Researcher: The target is Immunity protein 53 from Cohaesibacter, possibly a single domain of it: MNVSKIEAWFKDRCDGDWEHQGGITIETTDNPGWYILIEFDDLKHGVDSTIKERNILRSDSDFIMFNYQKEAQSLEISCGVNNLSEALEIFLGLED

The starting nanobody, numbered sequentially, is: EVQLVESGGGLVQAGGSLRLSCVASGIISLSLFMAWYRQPPGNERDWVATIIDEFTSYADSVKGRFTVSRDNAKNTLYLQMNSLEPEDTATYYCWDEGNKIWGQGTLVTVSS

This is the structural model for those sequences.
Amino acid sequence: MNVSKIEAWFKDRCDGDWEHQGGITIETTDNPGWYILIEFDDLKHGVDSTIKERNILRSDSDFIMFNYQKEAQSLEISCGVNNLSEALEIFLGLED
Amino acid sequence: EVQLVESGGGLVQAGGSLRLSCVASGIISLSLFMAWYRQPPGNERDWVATIIDEFTSYADSVKGRFTVSRDNAKNTLYLQMNSLEPEDTATYYCWDEGNKIWGQGTLVTVSS
């Protein structure tokens, strides 16, 4: 995972106003694993209807689940301890 | 205002069952990650169970006895507790990771 892609994503959205409301939160969970909240103005066309197709369940410790909160304009991601890079690459692929 | 309200706690004899509910109000929908915790008297709050969309995970002490579930249309999280033991006595709390809110708790007392 190249973190400069996340930096570019954030920088591209900064306009002096958006970054006070939008952004990315990444935190650890007691499950254990990662919870990622991505707040933004708009997802690319069709993401909200297909995001569940990106869910991955390989084992109890190897999973990535997605949820789009349309009214809040946010994408939630929850994943296993080793799935952080993979989850972020999938998200960045939605932005292409 | 966003609130989580637990209910369904009470006094039950060992071997019995209870079903806890956690109803959310003031939010559009529950977050992807919802969890149950419990705080035994005089102790720290311990993780019990997590539900992430359709995926569930449980603390070892409750596996096979407790089942977490959710009804997104009702903004409600459930915890079915079977084969209760005195060690399950605690105040049970629900947690919404995305909204960063705790419920007020519901007391479960399991008598021998």

Modeller: All structures and binding effects here are computed, and none has been measured.

Researcher: What does Glu54Asp+Gly98Lys do? Glu54 in CDR2 has no stable contact, and Gly98 in CDR3 only grazes target Tyr35, Leu37 and Glu76.

Modeller: It ranks higher and becomes the template. Asp54 stays unengaged, while Lys98 lies against target Leu37 and Glu76 and hydrogen-bonds to Gln69 and Ser74. A long, positive side chain plausibly suits this partly greasy, partly acidic patch, though the substitutions arrive together. Binder Leu30 loses its backbone bond to target Gln69.

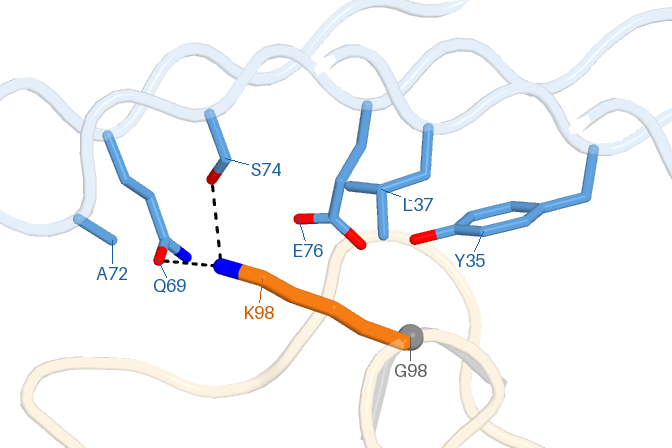
Gly98Lys near target Leu37, Gln69, Ser74 and Glu76, with the old side chain gray, the new one orange and target residues blue. These views use one predicted model apiece and draw its polar contacts as dashes; the text follows the consensus of the predictions, so the two can differ.

Researcher: And Ser29Met, in CDR1? The serine hydrogen-bonds to target Gln69.

Modeller: The ranking is about level, so the template stays. Methionine only brushes Gln69, and binder Ile28 leaves target Glu71. New contacts, including a bond from binder Ser31 to target Glu76, may compensate.

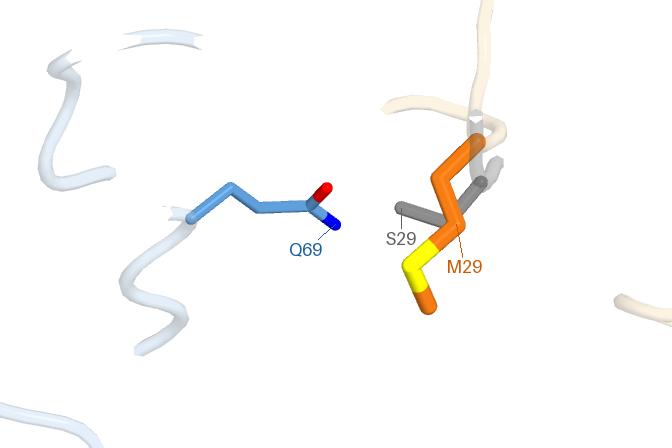
Ser29Met beside target Gln69.

Researcher: What about Ser31Tyr+Leu32Tyr in CDR1? Ser31 skims target Glu76. Leu32 nestles among target Met65, Phe66, Asn67, Glu76, Ile77 and Ser78, its backbone bonding to Glu76.

Modeller: That is a predicted loss. Tyr31 finds no lasting partner. Tyr32 adds hydrogen bonds to target Met65 and Ser78 but gives up Ile77 and the backbone bond, while binder Ile28 and Ser29 lose their contacts. The extra bulk may displace the loop.

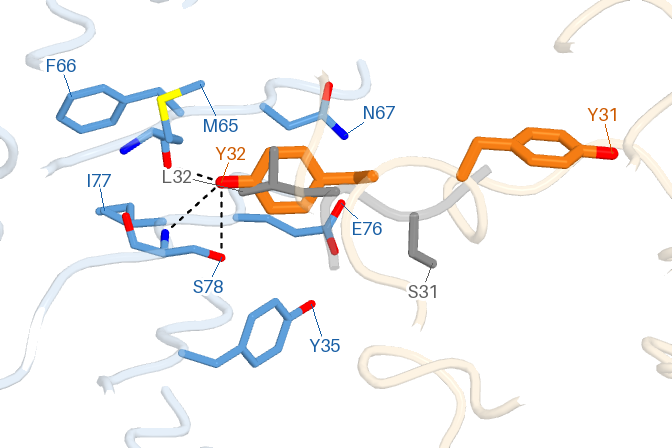
Ser31Tyr+Leu32Tyr with target Tyr35, Met65, Glu76, Ile77 and Ser78.

Researcher: How does Ser31Lys+Phe33Tyr fare? Ser31 is at the edge of target Glu76, and Phe33, also in CDR1, rests on target Thr29 and Tyr35.

Modeller: It ranks far lower, and no reliable binding arrangement emerges. The added hydroxyl might crowd the ring's site, or lysine might disturb the loop; this pair cannot tell us which.

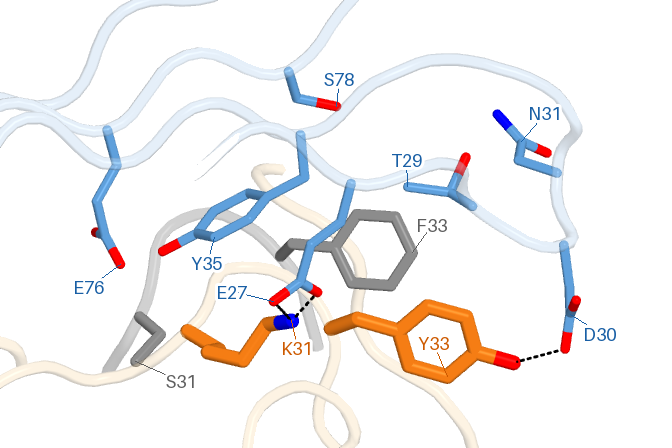
Ser31Lys+Phe33Tyr near target Thr29, Tyr35 and Glu76.

Researcher: Take Leu32Met alone, at the leucine lodged between the target strands carrying Met65 and Glu76.

Modeller: It is predicted to be harmless, with no gain to carry forward. Methionine keeps the same neighbors and the backbone bond, suggesting that a flexible hydrophobic chain of similar size fits as well.

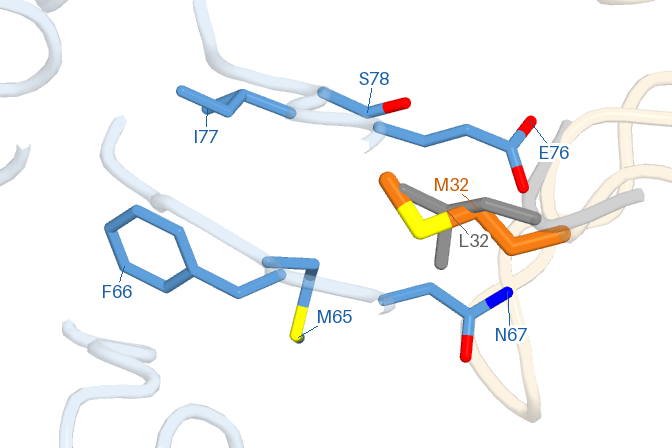
Leu32Met among target Met65, Phe66, Asn67, Glu76, Ile77 and Ser78.

Researcher: What happens with Leu32Gly+Ile52Gln? Leu32 fills that same site, and Ile52 in CDR2 covers target Phe63, Met65 and Ser78.

Modeller: The predicted loss is large, and the complex cannot be placed with confidence. Removing one hydrophobic side chain and making the other polar probably strips the packing around target Met65, though their separate shares are unknown.

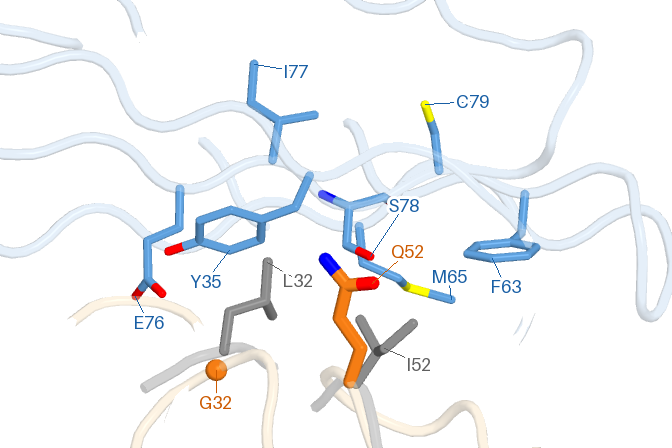
Leu32Gly+Ile52Gln laid onto the template's pose, near target Phe63, Met65, Glu76 and Ser78.

Researcher: And Lys98Phe? The lysine leans on target Leu37 and Glu76 and bonds to Gln69 and Ser74.

Modeller: This is computed to be strongly unfavorable, leaving no trustworthy pose. A phenyl ring could cover Leu37, but it offers neither hydrogen bonds nor a charge to complement Glu76, which may be the trouble.

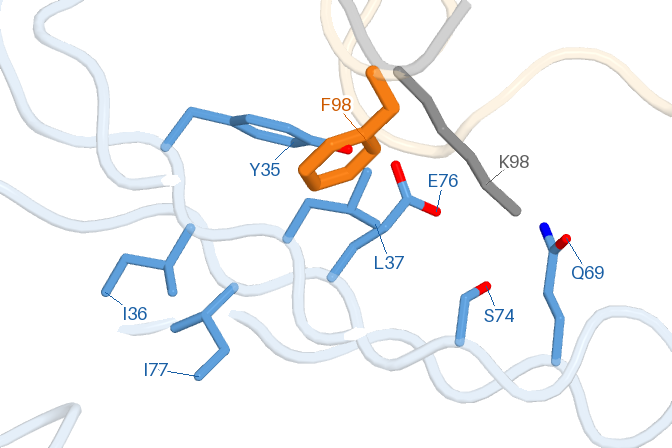
Lys98Phe superposed on the template's pose, with target Leu37, Gln69, Ser74 and Glu76.

Researcher: Suppose that lysine, with its reach to target Gln69 and Ser74, is replaced through Lys98Pro.

Modeller: The variant ranks much lower. Proline meets only target Tyr35, and CDR1 loses contacts with target Glu71, Gln69 and Met65. The short, rigid ring probably cannot span the site and may also reshape CDR3.

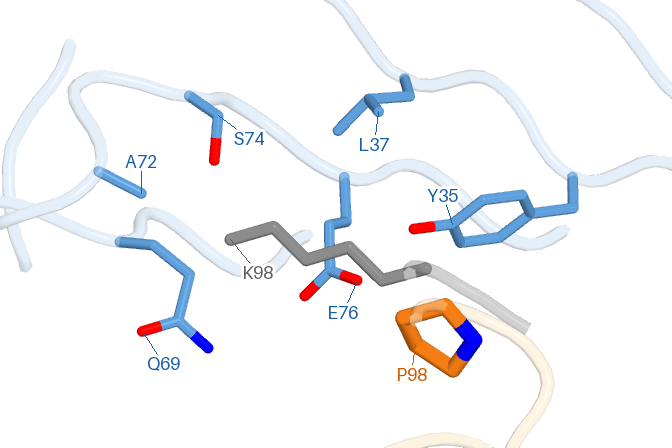
Lys98Pro with target Tyr35, Leu37, Gln69, Ser74 and Glu76.

Researcher: What of Ser57Asp in CDR2? The serine hydrogen-bonds to the backbone of target Asn31.

Modeller: It is predicted to be very harmful, and the binder's placement becomes uncertain. Aspartate normally cannot donate a hydrogen bond as serine can, and its charge may sit badly near the loop carrying target Asp30.

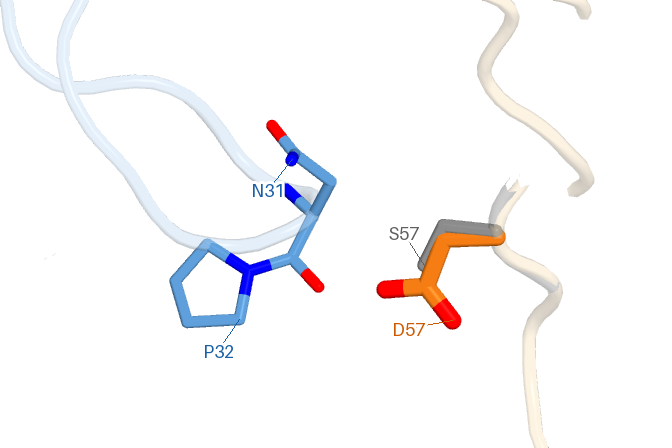
Ser57Asp laid onto the template's pose, beside target Asn31 and Pro32.

Researcher: How about Lys98Glu, reversing the charge that lies against target Leu37 and Glu76?

Modeller: A large predicted loss follows, without a dependable pose. Repulsion from Glu76 is a likely contributor, along with the missing amine that bonded to target Gln69 and Ser74.

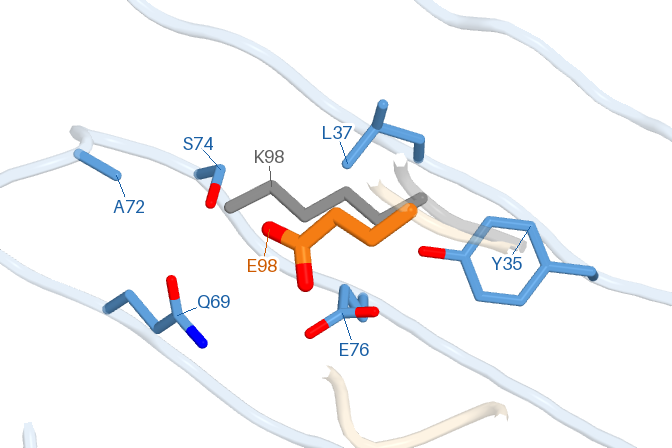
Lys98Glu overlaid on the template's pose, near target Gln69, Ser74 and Glu76.

Researcher: And Leu30Tyr+Ser31Thr in CDR1? Leu30 grazes target Asn67 and Gln69, and Ser31 grazes target Glu76.

Modeller: That is computed to be neutral, and neither substitution is kept. Tyr30 settles against Asn67 and makes a backbone bond to Gln69, while Thr31 remains marginal. Binder Ile28 loses target Glu71, so the contacts may simply trade off.

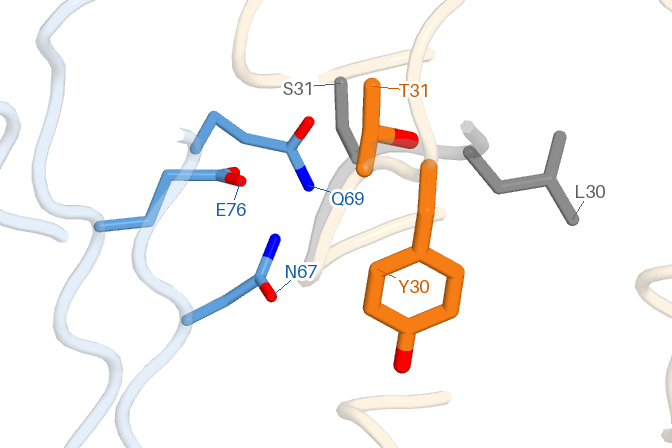
Leu30Tyr+Ser31Thr beside target Asn67, Gln69 and Glu76.

Researcher: What does Ser29Ala+Phe55Tyr give? Ser29 bonds to target Gln69, and Phe55 in CDR2 lies over target Leu57, Asp60 and Phe63.

Modeller: It ranks alongside the template, which stands. Alanine drops the Gln69 bond, while tyrosine preserves the ring's contacts and bonds to the Asp60 backbone. The changes could cancel, or both could matter little.

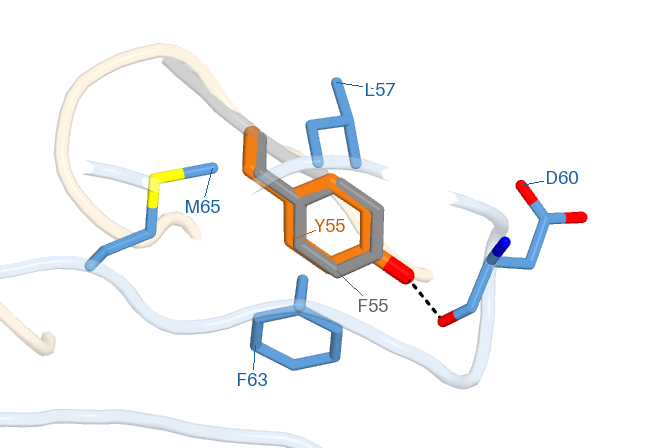
Phe55Tyr with target Leu57, Asp60, Phe63 and Met65.

Researcher: Consider Thr50Ile+Glu97Asp. Thr50 in CDR2 touches target Asn31. Glu97 in CDR3 rests against target Tyr35, close to the like-charged Glu27.

Modeller: The pair is computed to be highly unfavorable, with no convincing complex. Isoleucine puts a larger nonpolar group beside a polar loop, and aspartate keeps the negative charge with less reach toward Tyr35. Either could be responsible.

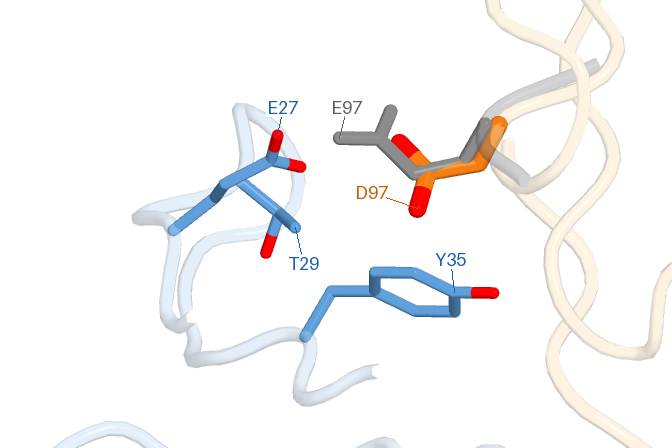
Glu97Asp placed on the template's pose, near target Glu27, Thr29 and Tyr35.

Researcher: And Lys98Ser, where the lysine spans target Leu37 and Glu76 to reach Gln69 and Ser74?

Modeller: It ranks lower. Serine only skims target Tyr35, Leu37 and Glu76, much as glycine did. Since binder Asp54 is still present, this supports lysine as the source of the earlier predicted gain, probably through length and charge together.

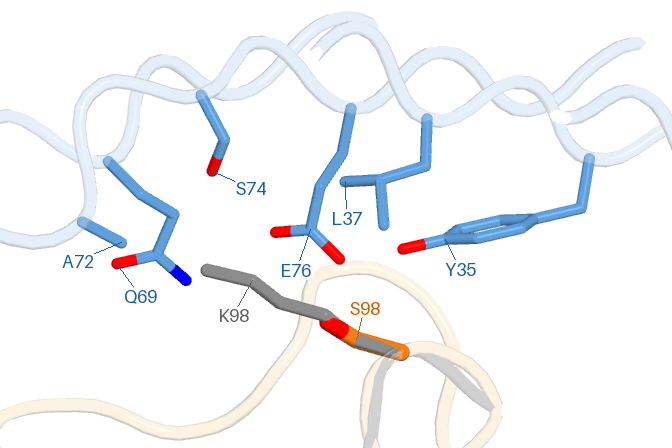
Lys98Ser with target Tyr35, Leu37, Gln69, Ser74 and Glu76.

Researcher: What about Ile28His? This CDR1 isoleucine sits against target Glu71.

Modeller: The prediction hardly moves, so the template is unchanged. Histidine holds no steady contact, which suggests that touching Glu71 contributes little.

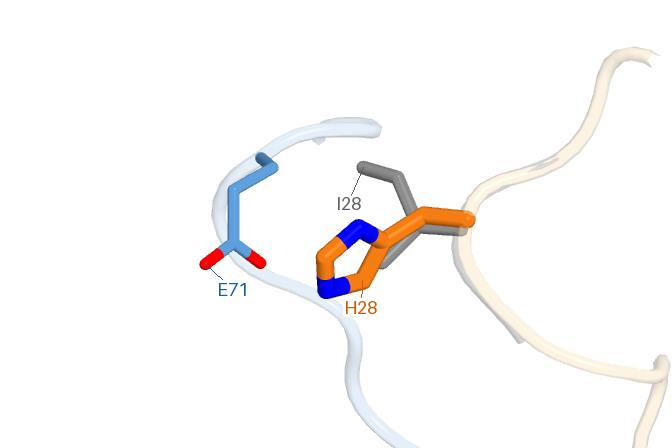
Ile28His near target Glu71.

Researcher: How does Phe33His do, at the ring lying on target Thr29 and Tyr35?

Modeller: It is predicted to be helpful, and this variant becomes the template. Histidine keeps both contacts and adds a hydrogen bond to target Ser78, while binder Ser31 bonds to target Glu76. A compact ring with polar nitrogens seems to suit this hydroxyl-lined site.

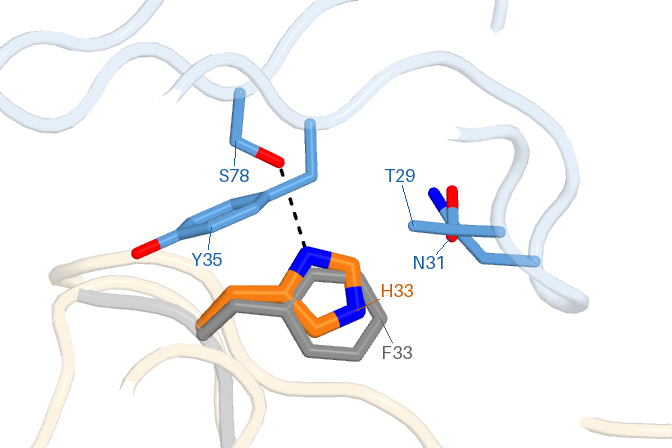
Phe33His among target Thr29, Asn31, Tyr35 and Ser78.

Researcher: And Glu97Gln? The glutamate touches target Tyr35 and has the negative target Glu27 nearby.

Modeller: There is no clear predicted change, and glutamate stays. Glutamine retains Tyr35 and turns the like-charge pairing into a hydrogen bond with Glu27. Perhaps the repulsion costs little because binder Lys100 already forms a salt bridge with Glu27.

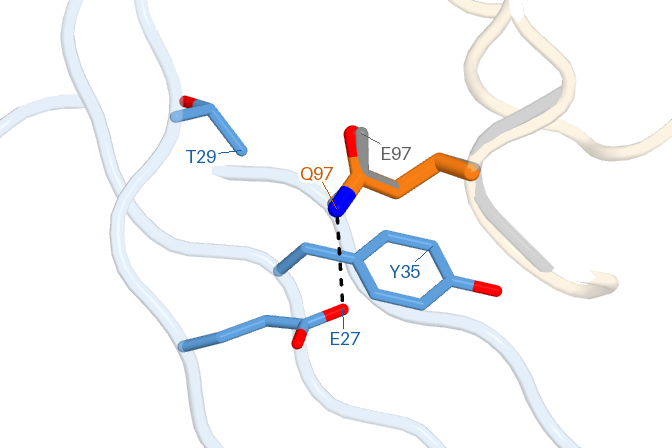
Glu97Gln with target Glu27, Thr29 and Tyr35.

Researcher: What does Thr50Phe do, where the threonine meets target Asn31?

Modeller: It ranks lower. Phenylalanine still touches Asn31, and binder Lys100 gains packing against target Glu27, so the contacts do not explain the drop. A large nonpolar ring may be a poor match for this polar loop.

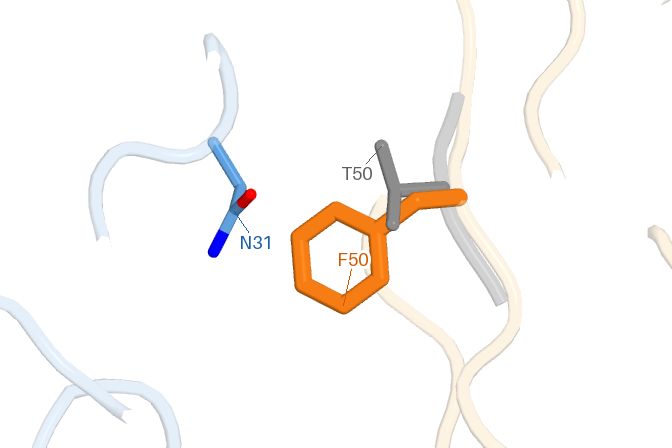
Thr50Phe beside target Asn31.

Researcher: Which design comes out best overall?

Modeller: The template carrying Phe33His+Glu54Asp+Gly98Lys ranks far higher than the start and has a confidently predicted interface: EVQLVESGGGLVQAGGSLRLSCVASGIISLSLHMAWYRQPPGNERDWVATIIDDFTSYADSVKGRFTVSRDNAKNTLYLQMNSLEPEDTATYYCWDEKNKIWGQGTLVTVSS

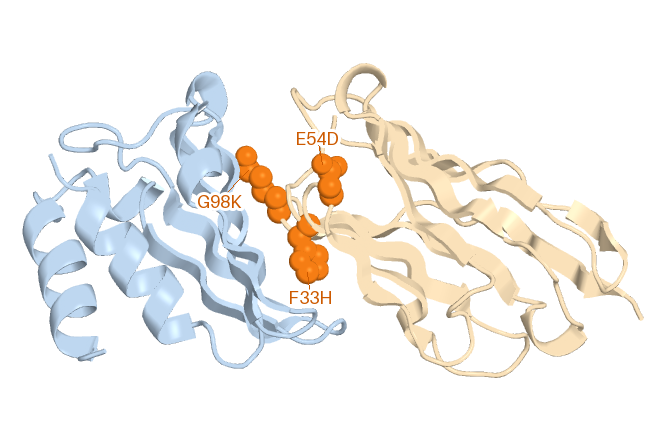
The final complex, with the target pale blue, the binder pale orange and side chains that differ from the start as orange spheres.

Researcher: So what does this target want from a binder?

Modeller: The predictions favor a long, positive side chain at binder position 98, crossing target Leu37 and Glu76 to reach Gln69 and Ser74, and histidine at 33, resting on target Tyr35 and bonding to Ser78. They favor leucine or methionine at 32, with its backbone bond to target Glu76. Binder Ile52 and an aromatic ring at 55 cover the hydrophobic patch around target Phe63.

Binder Tyr37 and Trp47 against target Asp30, and the salt bridges from binder Asp53 to target Lys52 and binder Lys100 to target Glu27, complete the modelled interface, though no variant tests them. Binder positions 28 to 30 look tolerant, and 97 accepts glutamate or glutamine.

The predictions disfavor short, aromatic or acidic replacements at 98, aspartate at 57 and a bulky ring at 50. Large residues at 31, and tyrosine or glycine at 32, are suspect, but appear only in pairs. Extra hydrogen bonds do not guarantee a predicted gain, and seem most useful when the existing packing survives.